# Mutating a nanobody against dephospho-CoA kinase

The target is dephospho-CoA kinase from Muribaculaceae, the enzyme that completes coenzyme A synthesis. The site is mostly helical, with a few loop residues.

Target sequence: MASRLIAITGGIGSGKSVVSRILKVMGYAVYDTDTQARRLMNQSADVKARLVACFGPEIYHNGLLNAPRLSQIVFGNNEALSCLNGIVHPAVRCDLRQWAGRCQSRYAFVETALLYESRLCDIVDSIWKVTAPLTTRVQRVMARNGLTEAEVLARIEAQAAEDRVNEKTHIIVNDGIEALLPQVMRLLK

Starting nanobody: QVQLVESGGGSVQAGGSLRLSCAASGSTLSNLNLAWFRQAPGKGREGVAVIIGSAHVSDAVKGRFTISQDNAKNTLYLQMNSLKPEDTAMYYCAAEDKDERSFLGQFRMNFDYWGQGTQVTVSS

Numbering runs sequentially along each chain, with no antibody scheme. At the start, the nanobody's CDR2 meets target Pro68 and Gln72, and several binder side chains surround target Phe75. CDR3 covers a patch around target Ala37, Met41 and Leu70 and reaches the target's charged Glu117 and Arg155.

All structures and outcomes here are computational predictions, and real binding may differ.

## The CDR2 and CDR3 contacts

The first mutant changes Ser54 to Ala and Ser102 to Ala, and the model finds it less likely to bind than the start. Binder Ser54 hydrogen-bonds to target Gln72 through both backbone and side chain, while binder Ser102 only grazes target Asp34. The mutant cannot be placed reliably. Losing the Ser54 hydroxyl is a plausible cause, but the two mutations are not separated.

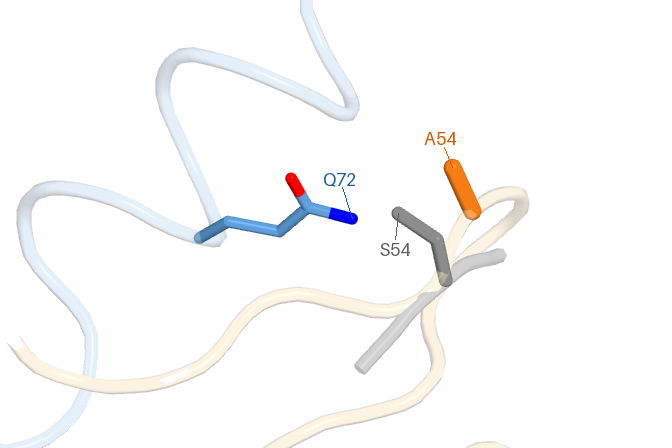
Ser54 to Ala beside target Gln72, with the old side chain gray, the new one orange and target residues blue. Only one of the repeated predictions is pictured each time, with dashes for its possible hydrogen bonds; a bond that most other predictions lack is treated as absent in the text.

Phe103 to Lys makes predicted binding much less likely. The phenylalanine lies against target Ala37, Arg38, Met41 and Leu65, and its backbone bonds to target Asp34. With lysine, the model settles on no dependable arrangement. A positive charge probably suits this largely nonpolar patch poorly, especially beside an arginine.

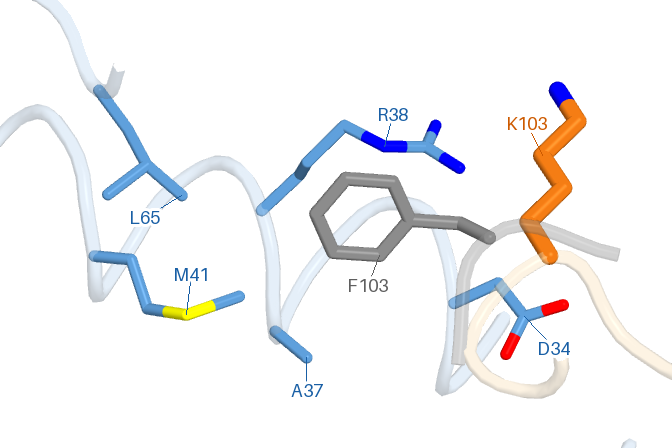
Phe103 to Lys, with target Asp34, Ala37, Arg38, Met41 and Leu65.

With Met109 to His, the nanobody is much more likely to bind, by the model. Methionine rests against target Ser71 and Phe75. Histidine keeps that packing and adds hydrogen bonds to the side chain and backbone of Ser71, so its polar ring seems to serve both neighbours. Elsewhere, binder His56 gains a hydrogen bond to target Arg69 and binder Ile52 settles against target Gln72, while binder Phe107 leaves target Met41. This becomes the best design so far.

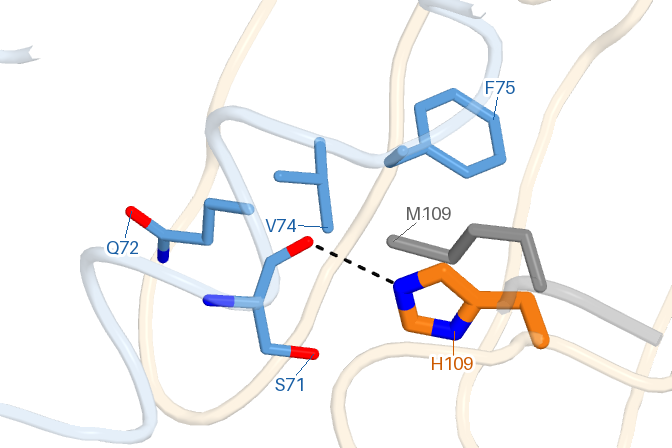
Met109 to His, with target Ser71, Gln72, Val74 and Phe75.

## The rim and the CDR2 loop

Leu32 to Tyr together with Asp99 to Lys raises the modelled likelihood of binding further. Position 32 has no stable target contact before or after, and position 99 goes from none to brushing target Asn145. A salt bridge from binder Asp97 to target Arg155 is lost, so the contacts do not explain the gain. Both mutations join His109 in the best design so far.

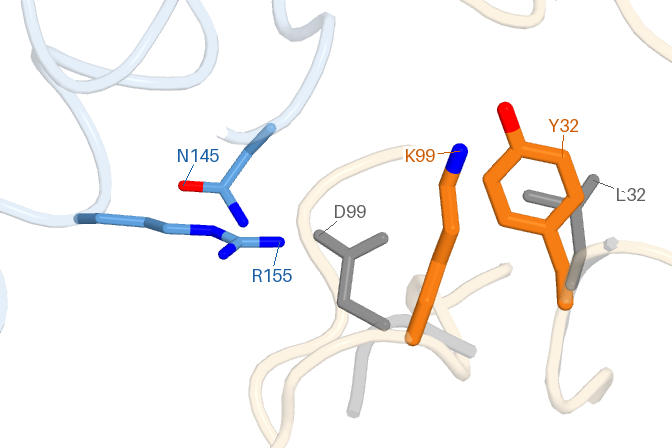
Asp99 to Lys and Leu32 to Tyr, with target Asn145 and Arg155.

Ala55 to Pro leaves the predicted chance of binding about the same. Either residue only skims target Gln72, and the loop appears to tolerate proline's rigidity here. Alanine stays.

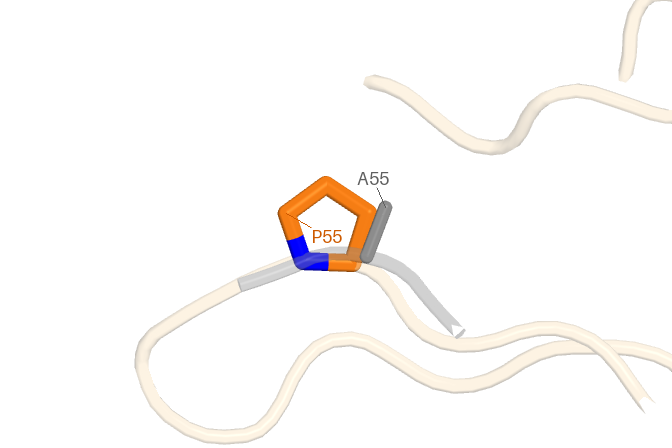
Ala55 to Pro, with no target residue near enough to draw.

The mutant combining Ile52 to His and Asn110 to Tyr is far less likely to bind in the model. Isoleucine fits against target Pro68, Ser71 and Gln72. Histidine keeps the backbone bond to Gln72 and adds a hydrogen bond to Ser71, but no longer packs against Gln72. Binder position 110 stays in light contact with target Arg155 and now also grazes target Ala158. Either mutation could be responsible, and neither is kept.

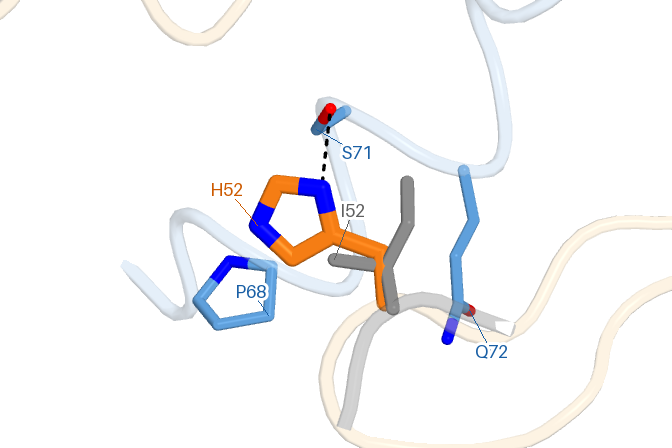
Ile52 to His, with target Pro68, Ser71 and Gln72.

After Asp97 to Asn, binding is predicted to be about as likely as before. Aspartate hardly reaches target Leu147 and Arg155, whereas asparagine lies against target Leu147 and Glu151 and hydrogen-bonds to Glu151 and, through its own backbone, Arg155. Binder Tyr113 also gains a bond to target Thr148. However, binder Gln1 leaves that threonine, and binder Asp112 loses its salt bridge to Arg155 and sits near the like-charged Glu151. The gains and losses may cancel, and Asp97 is retained.

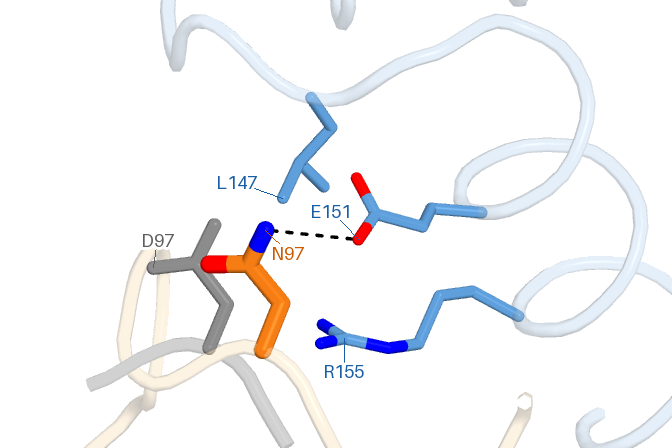
Asp97 to Asn, with target Leu147, Glu151 and Arg155.

Asn110 to Asp lowers the computed likelihood of binding. The new acid forms no salt bridge with target Arg155, remaining at its fringe as asparagine does. Binder Gln1 comes off target Thr148, and hydrogen bonds from binder His56 to target Arg69 and binder Tyr113 to target Glu151 disappear, which suggests an indirect cost.

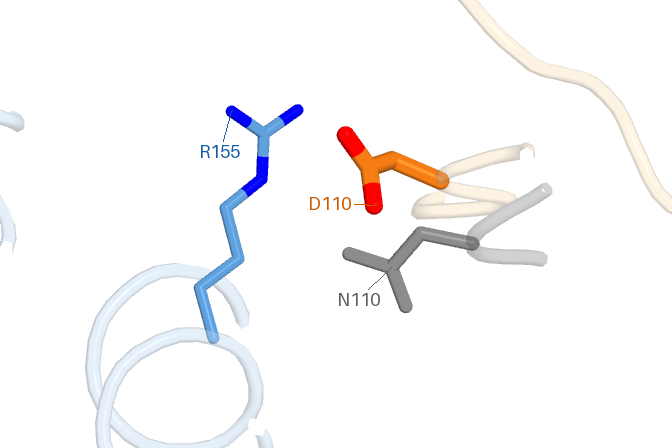
Asn110 to Asp beside target Arg155.

Ile52 to Tyr, on its own, gives a mutant that the model considers much less likely to bind. Like histidine, tyrosine keeps target Pro68, Ser71 and the backbone bond to target Gln72, yet loses the packing against Gln72. New contacts from binder Phe107 to target Met41 and binder Asp112 to target Arg155 do not compensate. Isoleucine's branched shape seems to fit here better than a flat ring.

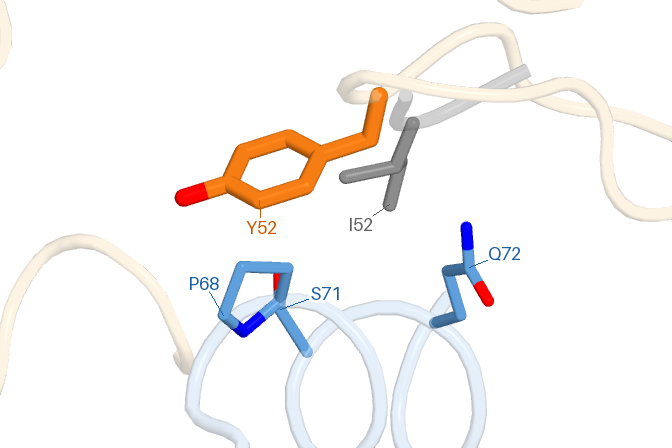
Ile52 to Tyr, with target Pro68, Ser71 and Gln72.

## The hydrophobic patches and their borders

Pairing Val50 to Asp with Phe107 to Val sharply reduces the predicted likelihood of binding. In the best design so far, Val50 touches target Phe75, and Phe107 sits among target Ala67, Leu70, Ser71 and Leu84. The mutant's placement is too uncertain to read contacts from. A charge beside an aromatic ring and an underfilled pocket could each do harm.

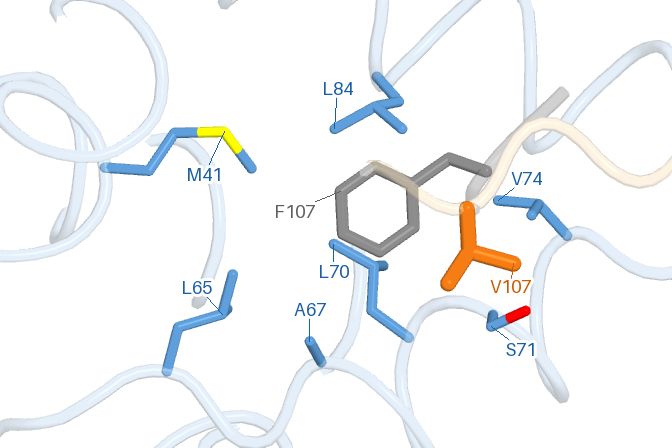
Phe107 to Val, overlaid on the earlier design's pose, with target Met41, Leu65, Ala67, Leu70, Ser71, Val74 and Leu84.

By the model, Arg108 to Leu makes binding less likely. Arginine lies along target Leu114 and forms a salt bridge with target Glu117. Leucine gives up both for a contact with target Leu81, apparently a poor exchange.

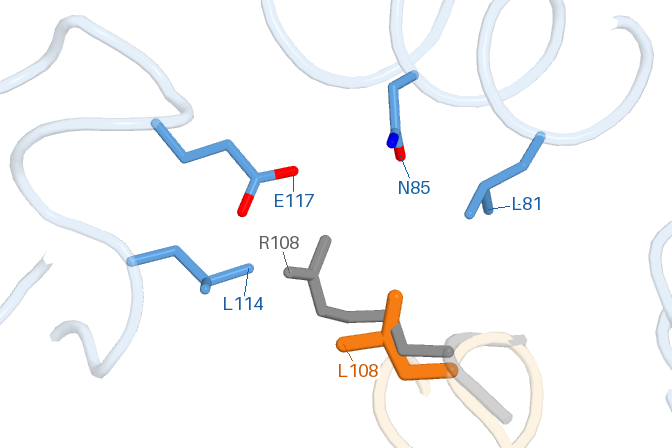
Arg108 to Leu, with target Leu81, Asn85, Leu114 and Glu117.

Phe103 to Asp with Phe111 to Tyr is predicted to be far less likely to bind. Position 103 loses all its stable contacts, and binder Leu104 loses its backbone bond to target Asp34. Binder Gln1 and His56 also lose contacts, though binder Glu100 gains a salt bridge to target Arg155. Tyr111 still meets target Phe75 as phenylalanine does. Alongside the lysine mutant, this suggests that position 103 needs a hydrophobic group rather than either charge, although Tyr111 may share the blame.

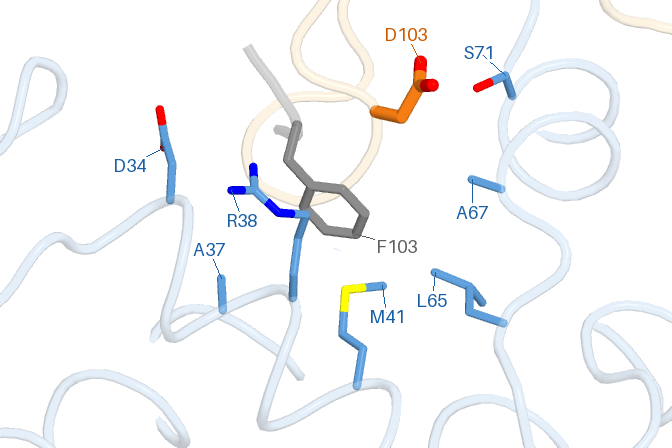
Phe103 to Asp, with target Asp34, Ala37, Arg38, Met41, Leu65, Ala67 and Ser71.

Ala35 to Ile brings a large drop in the modelled chance of binding. Both residues touch target Phe75, so the contacts alone give no reason. There may simply be no room for the larger side chain.

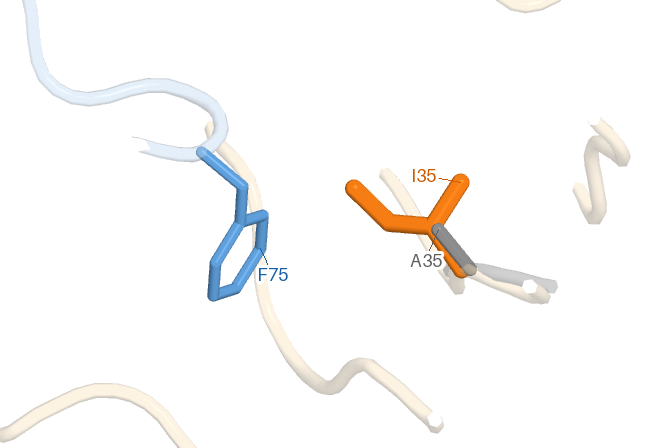
Ala35 to Ile beside target Phe75.

With Phe111 to Leu, the model again finds binding much less likely. Leucine still reaches target Phe75, but its surroundings shift. Binder Ile52 trades target Pro68 for Phe75, binder Phe37 meets target Gly76, binder Asp97 meets target Leu147, and binder Gln1 leaves target Thr148. The full ring may be needed to hold the cluster around Phe75 in shape.

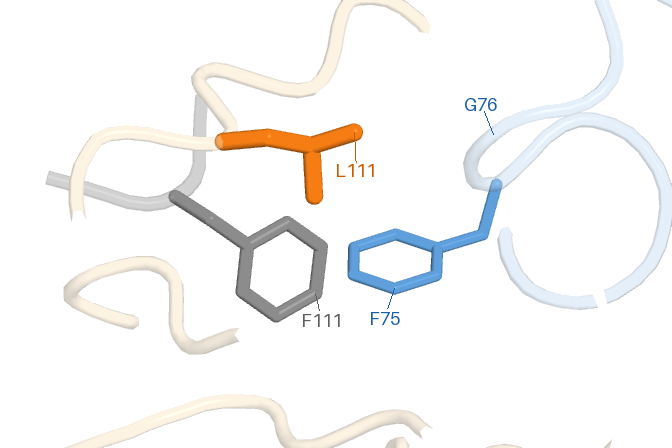
Phe111 to Leu, with target Phe75 and Gly76.

Leu104 to Tyr plus Gln106 to His leaves the nanobody far less likely to bind, by the model. Their respective backbone bonds to target Asp34 and Ser71 survive, and tyrosine keeps target Ala37 while adding packing against target Asp34 and Leu114. These contacts do not account for the drop, which cannot be assigned to either mutation.

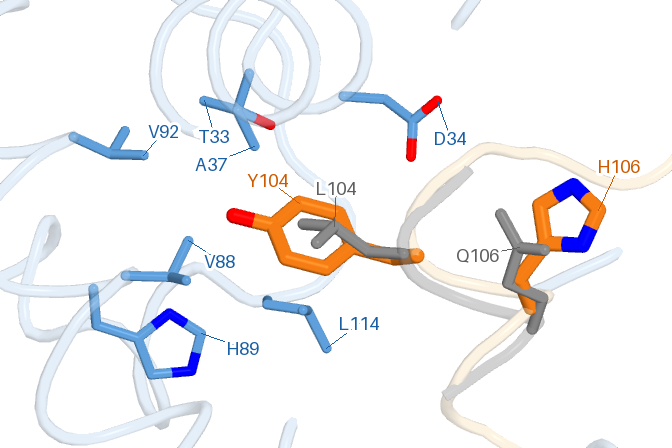
Leu104 to Tyr and Gln106 to His, with target Thr33, Asp34, Ala37, Val88, His89, Val92 and Leu114.

For Ile52 to Pro with Tyr113 to Gln, the predicted likelihood of binding falls steeply. Proline, which has no backbone NH, loses isoleucine's packing and its backbone bond to target Gln72. Glutamine loses the tyrosine's hydrogen bond and packing with target Glu151. Binder Gln1, His56 and His109 also lose contacts, while binder Ser102 and Phe107 pick up target Asp34 and Met41, respectively. Both mutations remove interactions, so both may contribute.

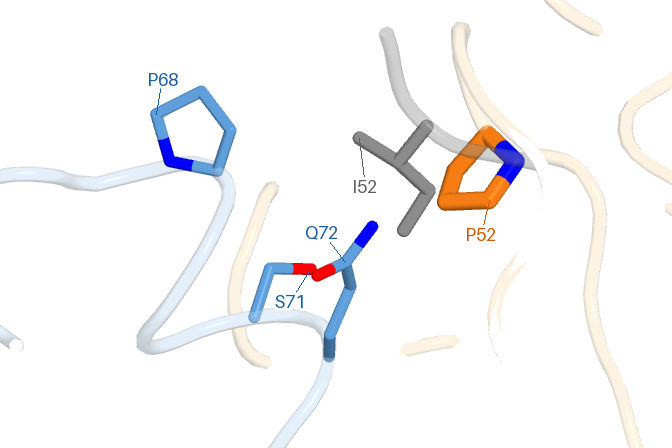
Ile52 to Pro, with target Pro68, Ser71 and Gln72.

## The whole interface

The best design overall carries Leu32 to Tyr, Asp99 to Lys and Met109 to His. The model is confident in its interface and finds it much more likely to bind than the start.

Final nanobody: QVQLVESGGGSVQAGGSLRLSCAASGSTLSNYNLAWFRQAPGKGREGVAVIIGSAHVSDAVKGRFTISQDNAKNTLYLQMNSLKPEDTAMYYCAAEDKKERSFLGQFRHNFDYWGQGTQVTVSS

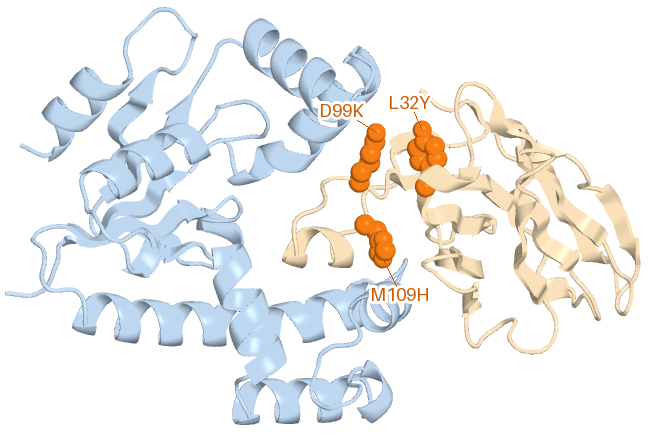
The final complex, with the target pale blue, the binder pale orange and side chains that differ from the start as orange spheres.

The predictions favor a snug enclosure of target Phe75 by binder Ala35, Phe37, Val50, His109 and Phe111, with position 35 small and position 111 aromatic. Histidine at 109 is the clearest single gain, combining that packing with hydrogen bonds to target Ser71. Binder Phe103 and Phe107 supply large hydrophobic rings for the neighbouring patch, and binder Ile52 supplies a branched aliphatic fit beside target Gln72.

Around this core, the favored design keeps binder Ser54, Arg108, Asp112 and Tyr113 paired with target Gln72, Glu117, Arg155 and Glu151, respectively. Binder Tyr32 and Lys99 are favored as a pair, for unclear reasons. By the model, a binder should avoid charge at 103, bulk at 35, rings at 52, leucine at 108 or 111, and aspartate at 110. An added contact is no assurance of better predicted binding, particularly when it displaces an existing one.